Sequence variants of a nanobody designed against lysine racemase

The starting design is a 122-residue nanobody (VHH) with no reliably predicted placement on its target, lysine racemase from Oenococcus oeni. All structures and changes in binding described here are computed, not measured.

Target sequence: EAIHRSTRIEFSKSSLAYNVQYTKQVSGAKTLWLAVKSNAYGHGLLQVSKIARECGVDGLAVSVLDEGIAIRQAGIDDFILILGPIDVKYAPIASKYHFLTTVSSLDWLKSADKILGKEKLSVNLAVDTGMNRIGVRSKKDLKDEIEFLQEHSDHFSYDGIFTHFASSDNPDDHYFQRQKNRWYELIDGLIMPRYVHVMNSGAAMYHSKELPGCNSIARVGTVVYGVEPSEGVLGPIDKLKPVFELKSALTFVKKIPAGEGISYGSKFVTSRDTWIGTLPIGYGDGWLAEYQDFQLLIDGQKCRQVGQIAMDQMMVALPHEYPIGTEVTLIGKSGKYENTLYDLHKHSGVPPWKITVAFSDRLKRMVV

Starting design: AVQLQASGGGFVQPGGSLRLSCAASGFTFDDYAMQWFRQAPGKEREFVSAINMIGGITSYASSVKGRFTISRDNSKNTVYLQMNSLRAEDTATYYCAAITNRGSYTPRYDYWGQGTQVTVSS

The two are predicted to dock like this:
């Protein structure tokens, strides 16, 4: 992180906590597991994981074993689910770190049984209802896995079962209904473990009442990070709080005569004598070239970003002289105006999570 | 009284184009996402397209993506569906709907139009 410059992401603990409680209220879920994969959706793996419990999060979900290990090495003993399949040779490590571990096949279980030694693995069975990524696809295969777990209880605890909906935030819910019906077909008459978890953000917010007996756990990221899963097509965009602001400050200010080009290729040319500010953020920080011309917020006013975004800097047109050090809000509030991820998506065509995941390690992140 | 009045349907040959309009009254149009649905005789009503309340985010059924374009003009309280490259299977009654985003997260289609007929035949 570049800790000696003004450019920073301010992550709101109170907004995260609010979104967790709102999600529980809307979905009716009593348990919420927060996805912290991909560096907590760009917000910082460890800083988000450290505050999650006090924000009402009941557990953490990661994609890969190393993400879970990093959380444990930071001294966090919270519940951790590993959603991605792991190589069977690491099953003893997953047991030692106390992860709920996703398993997609009986062959994996048979191989793990041979190498667990004294270890007992907490198992989360994957059921493929139409995502076509991981998991068993038939009741017979699922039943065979459950029987194997019961017969080898010295090495395995049957603790979880899940599916993942591919289209839970789509206004056309045909595929969601097909996956839902398949899920209930597959689990009918089978022994169910403690954790039955099928609700991603869209299912939690739009379909929870359609999931009887399987709607106590929300396994979510998008909604808790403050993004309405359909971006306002199925639900309100003003009920979740943004979880971060992106801010910087002017490092140079000068008045440019009419007729001068700004930045590479002189694509912006002044039409009158214009105050121009420079700020220390560019596409090397993850403020992508697609964001060119976006309206920035300075002292409660809209100020257009002008000229091509450079790797480390960009320019903004100012309505008058501002002092060096004047704060610039790229995402967030200034006075009565607010820039949201939805505004940047509309401007650039880049979806909210591509925006936040693209933020580089150079951007300073802090909890406020 | 709330009204969603759909118009612009008609008879068209395969490969042709039509533009549907849905004029809204009796509610604050800017507060609602708008959607188009269609229903062919003997079939279930199916989703066609959606647009959020600020107009920046659109969604399409796979069967119409690339051929249909949804848009809205909040100053005229109207949502549009531009239908290009029409096919016989697009023949249906087309309905517009408004979904509320006030105080409720359960998706509902609060208001429905009466529909306009589109017939694609050679």
């Amino acid at each position: 992180e570049a800790i000696h410059r003004s450019t920073r992401i301010e992550f709101s603990k109170s907004s995260l906590a609010y979104n967790v409680q709102y999600t529980k209220q809307v979905s009716g879920a009593k348990t919420l597991w927060l996805a912290v994969k991909s560096n907590a959706y760009g917000h910082g793996l460890l800083q988000v994981s450290k505050i999650a419990r006090e924000c009402g999060v009941d557990g953490l979900a990661v994609s890969v074993l190393d993400e879970g290990i990093a959380i444990r090495q930071a001294g966090i003993d919270d519940f951790i689910l590993i959603l991605g399949p792991i190589d069977v040779k690491y099953a003893p490590i997953a047991s030692k770190y106390h992860f709920l571990t996703t398993v997609s096949s009986l062959d994996w279980l048979k191989s793990a049984d041979k190498i667990l030694g004294k270890e007992k693995l907490s198992v989360n069975l994957a059921v493929d209802t139409g995502m076509n990524r991981i998991g068993v696809r038939s009741k017979k295969d699922l039943k065979d896995e459950i029987e194997f777990l019961q017969e080898h209880s010295d090495h395995f605890s049957y603790d979880g079962i899940f599916t993942h909906f591919a289209s839970s935030d789509n206004p056309d819910d045909h595929y969601f209904q097909r996956q839902k019906n398949r899920w209930y077909e597959l689990i009918d008459g089978l022994i169910m473990p403690r954790y039955v978890h099928v609700m991603n953000s869209g299912a939690a917010m739009y379909h929870s009442k359609e999931l009887p007996g399987c709607n106590s756990i929300a396994r979510v990221g998008t909604v808790v990070y403050g993004v309405e899963p359909s971006e306002g097509v199925l639900g309100p965009i003003d009920k979740l709080k943004p979880v971060f602001e992106l801010k910087s400050a002017l490092t140079f200010v000068k008045k440019i005569p009419a007729g001068e080009g700004i930045s590479y290729g002189s694509k912006f040319v002044t039409s009158r004598d214009t105050w121009i500010g420079t700020l220390p953020i560019g596409y090397g920080d993850g403020w992508l070239a697609e964001y060119q011309d976006f309206q920035l917020l300075i002292d409660g006013q809209k100020c257009r970003q002008v000229g091509q975004i450079a790797m480390d800097q960009m320019m903004v047109a100012l309505p008058h002289e501002y002092p060096i050090g004047t704060e610039v809000t790229l995402i967030g509030k200034s006075g009565k105006y607010e820039n949201t991820l939805y505004d940047l998506h509309k401007h650039s065509g880049v979806p909210p999570w591509k925006i936040t995941v693209a933020f580089s390690d150079r951007l300073k992140r802090m909890v406020v | 009284a709330v009204q969603l009045q759909a118009s612009g349907g008609g008879f068209v040959q395969p490969g042709g184009s039509l533009r549907l309009s849905c004029a809204a009254s009796g509610f604050t149009f800017d507060d609602y996402a708008m959607q188009w649905f269609r229903q062919a005789p003997g079939k279930e009503r199916e989703f066609v397209s959606a647009i959020n309340m600020i107009g920046g985010i659109t969604s399409y059924a796979s069967s119409v993506k690339g051929r249909f374009t949804i848009s809205r003009d909040n100053s005229k309280n109207t949502v549009y569906l531009q239908m290009n490259s029409l096919r016989a299977e697009d023949t249906a009654t087309y309905y517009c709907a408004a979904i509320t985003n006030r105080g409720s997260y359960t998706p509902r289609y609060d208001y429905w139009g009466q529909g306009t007929q589109v017939t694609v035949s050679s």

Residues are numbered sequentially along each chain, not by an antibody scheme. Each variant is compared with its parent sequence, the best design up to that point.

The first variant carries S59Y in CDR2, where the serine has no assignable contacts. Predicted binding is far stronger, and the mutation is kept. The nanobody now takes a defined position, with Y59 lying against target loop residues N170, P171, S230 and V233 and hydrogen bonding to the S230 backbone. The ring probably bridges two loops that a serine is too short to span.

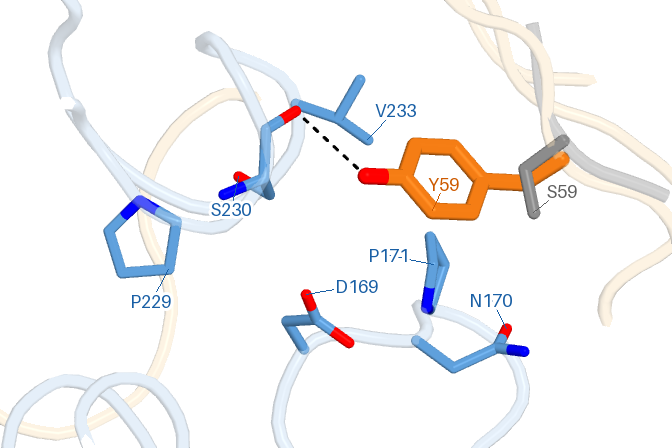
S59Y near target N170, P171, S230 and V233, with the old side chain in gray, the new one in orange and target residues in blue. These views use one predicted model apiece and draw its polar contacts as dashes; the text follows the consensus of the predictions, so the two can differ.

I57H replaces a CDR2 isoleucine that rests on target E231 and H345. The mutation is predicted to be tolerated, without benefit, and is not adopted. Histidine touches the same residues, while hydrogen bonds elsewhere are exchanged for others. This site appears to accept either an aliphatic side chain or a polar ring.

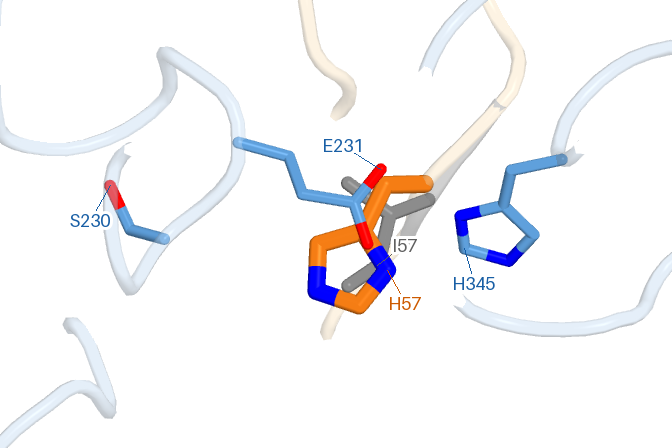
I57H beside target S230, E231 and H345.

M53Q alters a CDR2 methionine in contact with target loop residues G232 and I237. It is predicted to be advantageous and joins the parent sequence. Glutamine preserves both contacts and adds a hydrogen bond to the G232 backbone, the likely source of the gain.

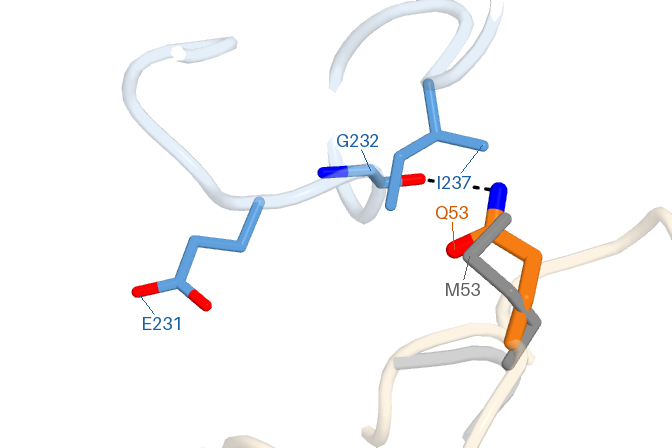
M53Q beside target E231, G232 and I237.

The next variant pairs Q53N, which shortens that glutamine, with T100M in CDR3, where threonine only grazes target L234. Predicted binding is slightly weaker, so neither is kept. N53 loses the hydrogen bond and scarcely reaches target I237, and M100 finds no stable partner, although binder R102 gains a salt bridge to target D173. The shorter amide may be responsible, but the mutations are not tested separately.

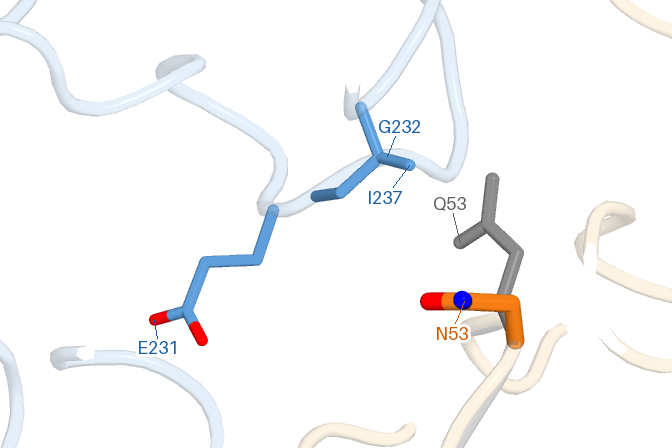
Q53N with target E231, G232 and I237.

A50L and G56Y together enlarge two small CDR2 residues. The alanine brushes target P171 and V233, and the glycine sits at the edge of target helix residues H345 and K346. The pair is predicted to be severely damaging and is discarded. The nanobody no longer has a dependable placement, which suggests that one or both sites lack room for a large side chain.

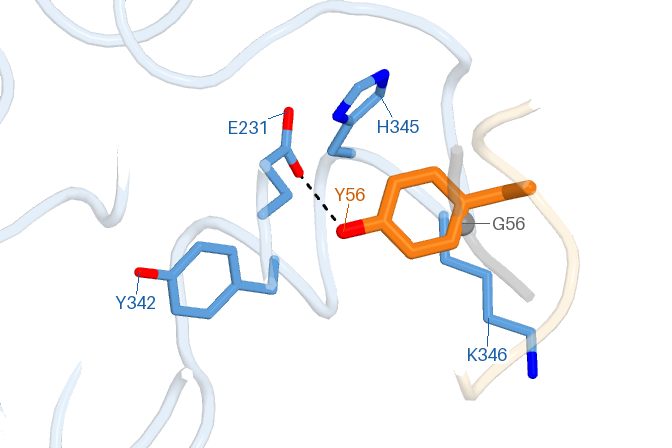
G56Y near target E231, Y342, H345 and K346.

Q53H replaces the glutamine bonded to target G232, while G55W replaces a CDR2 glycine that lightly touches target K346. Predicted binding is far weaker, and the parent sequence stands. W55 lies against target E231, I237, Y342 and K346 and bonds to the Y342 backbone, but the nanobody shifts. H53 retains only faint contacts, and binder I54 leaves target Y342 and K346. The new contacts apparently fail to repay the displacement.

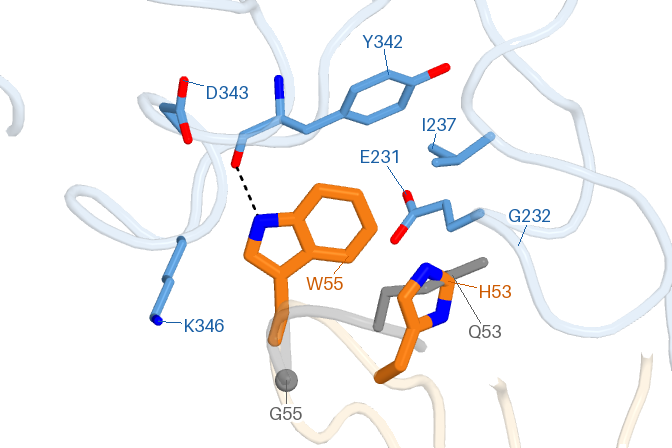
G55W and Q53H among target E231, G232, I237, Y342 and K346.

Q53W exchanges the same glutamine for tryptophan, and the accompanying S104E changes a CDR3 serine resting on target V26. This combination is predicted to be advantageous, and both mutations are carried forward. W53 gives up the hydrogen bond but extends from target G232 and I237 to helix residue Y342. E104 forms a salt bridge with target K239, and a backbone bond from binder N101 to target I237 replaces one from binder R102 to target L234. Broader packing and charge pairing could each contribute.

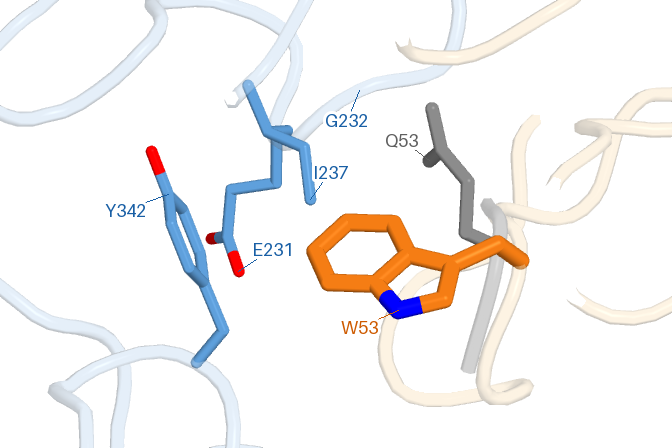
Q53W with target E231, G232, I237 and Y342.

W53M and I57L then alter that tryptophan and the isoleucine lying on target E231 and H345. The variant has far weaker predicted binding and is dropped. L57 keeps those contacts and adds target S230, whereas M53 does not reach target Y342, and binder N101 loses its backbone bond to target I237. Removal of the large ring is a plausible cause, though the leucine may share responsibility.

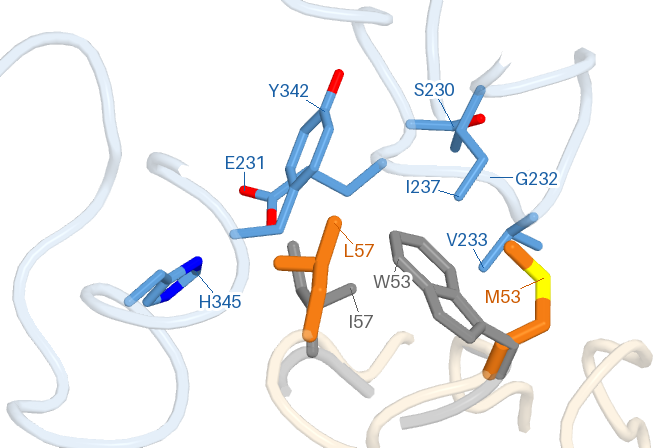
I57L and W53M among target S230, E231, G232, I237, Y342 and H345.

In CDR3, I99S changes an isoleucine in marginal contact with target V233, and G103E changes a glycine whose backbone bonds to target D238. Together they are predicted to be damaging and are not retained. S99 hydrogen bonds to the V233 backbone, but E103 loses the D238 bond and only skims target P236 and K239. The salt bridge from binder E104 also disappears. Another carboxylate so near binder E104 and target D238 may be unfavorable.

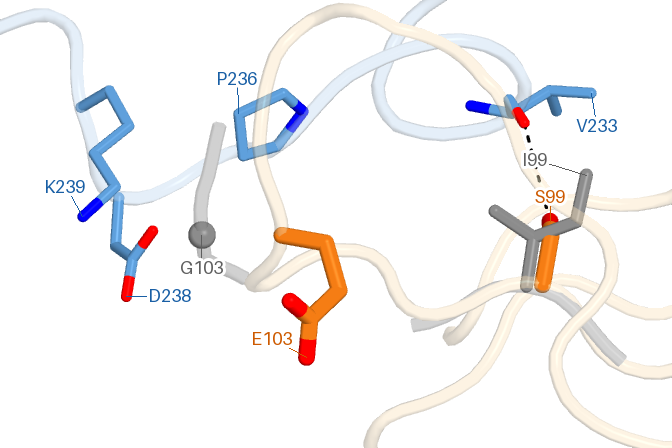
G103E and I99S beside target V233, P236, D238 and K239.

A33I enlarges a CDR1 alanine seated on target V233, and I99M replaces the isoleucine that grazes the same valine. Predicted binding weakens, leaving the parent sequence unchanged. I33 touches target G232 as well as V233, and M99 remains marginal. Binder W53 loses contact with G232, and binder E104 loses its salt bridge. The larger residue at 33 may compete with the tryptophan for space.

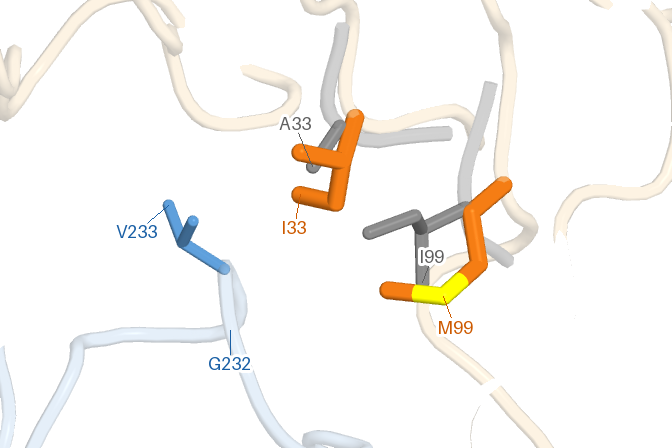
A33I and I99M beside target G232 and V233.

Q35H changes a CDR1 glutamine loosely touching target P171, V233 and L234, and comes with I99K at the isoleucine near V233. The pair is predicted to be advantageous and enters the parent sequence. H35 settles against target V233 and K99 against target L234, presumably through the hydrocarbon part of the lysine. Firmer packing on this hydrophobic stretch, from either or both, seems to outweigh the loss of the binder's E104 salt bridge.

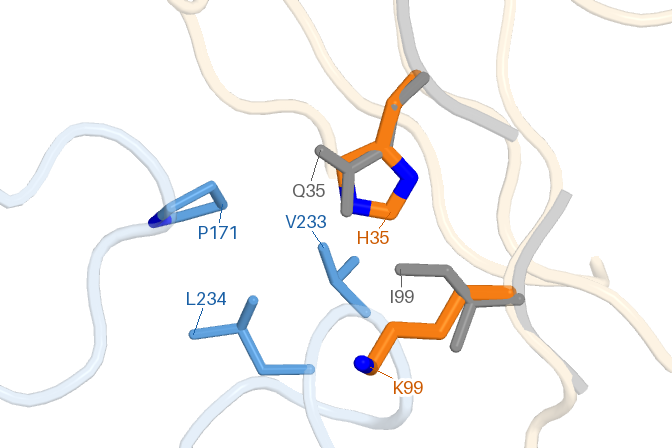
Q35H and I99K near target P171, V233 and L234.

Y105W replaces a CDR3 tyrosine nestled among target helix residues Y22, V26, M205 and Y206 and loop residues E228, G235 and P236, with a hydrogen bond to E228. Predicted binding is essentially unchanged, and tyrosine stays. Tryptophan keeps only Y206 and P236 of these, but bonds to the target L234 backbone, and binder E104 regains its salt bridge. These gains may offset the lost packing.

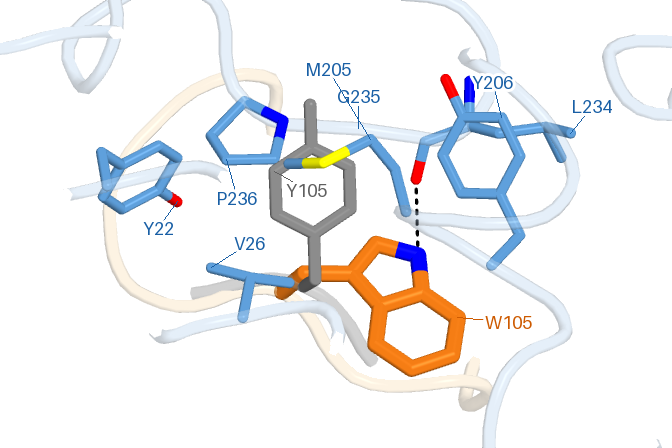
Y105W among target Y22, V26, M205, Y206, L234 and P236.

G103Y puts a ring on the glycine whose backbone bonds to target D238. It is predicted to be tolerated, with no advantage, and is left out. The backbone bond persists and the ring adds no contact, so this position seems to act through its main chain without requiring glycine.

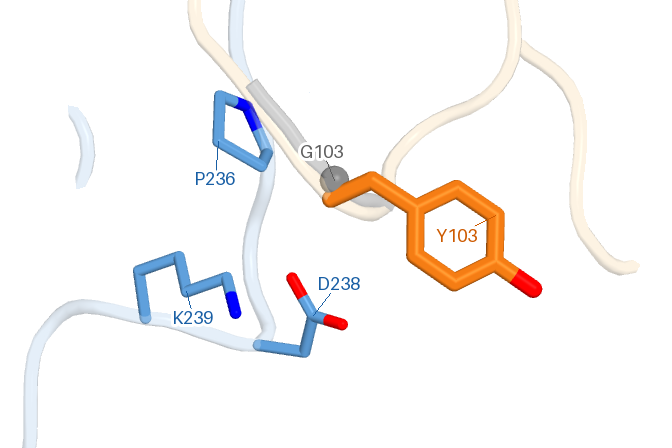
G103Y beside target P236, D238 and K239.

W53K removes the tryptophan spanning target G232, I237 and Y342. The mutation is predicted to be damaging and is rejected. Lysine holds only I237. Binder N101 picks up G232 and the binder's E104 salt bridge returns, but a narrow, charged chain apparently cannot replace the broad ring.

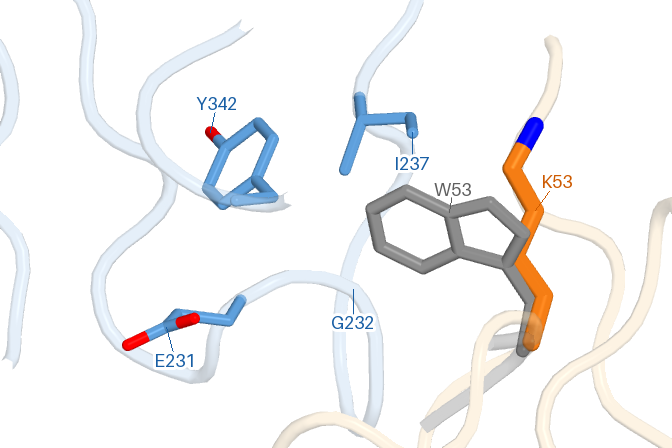
W53K with target E231, G232, I237 and Y342.

The best design overall carries Q35H, M53W, S59Y, I99K and S104E relative to the start. Its interface is confidently modelled, and its predicted binding is far stronger.

Final design: AVQLQASGGGFVQPGGSLRLSCAASGFTFDDYAMHWFRQAPGKEREFVSAINWIGGITYYASSVKGRFTISRDNSKNTVYLQMNSLRAEDTATYYCAAKTNRGEYTPRYDYWGQGTQVTVSS

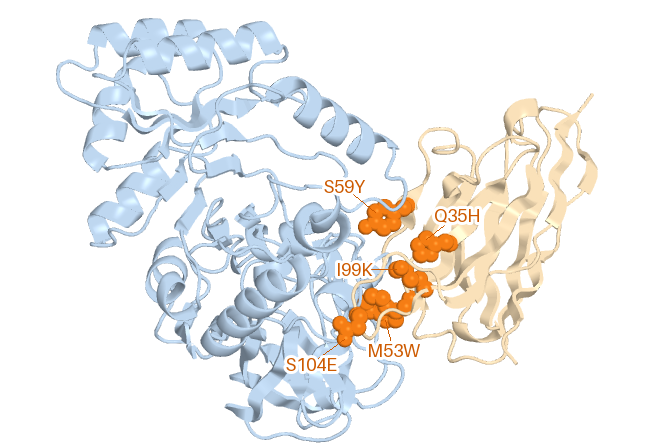
The final complex, with the target in pale blue, the binder in pale orange and side chains that differ from the start as orange spheres.

The predictions favor a binder that grips the target's E228 to K239 loop and links it to neighboring surfaces with aromatic side chains. Tyrosine at binder position 59 reaches the loop around target P171, tryptophan at 53 reaches target Y342, and tyrosine or tryptophan at 105 meets target Y206. Binder H35 and K99, favored as a pair, cover target V233 and L234. In the model, binder F47 rests on target P171 and D172, binder I54 on target Y342 and K346, and binder R102 pairs with target D238, flanked by backbone bonds from binder N101 and G103. The salt bridge from binder E104 appears dispensable, and binder positions 57 and 103 allow some variation.

The predictions disfavor replacing the binder's W53 with a slimmer side chain. On the evidence of paired mutations only, they also argue against added bulk at binder positions 33, 50, 55 and 56, and against an acidic residue at 103.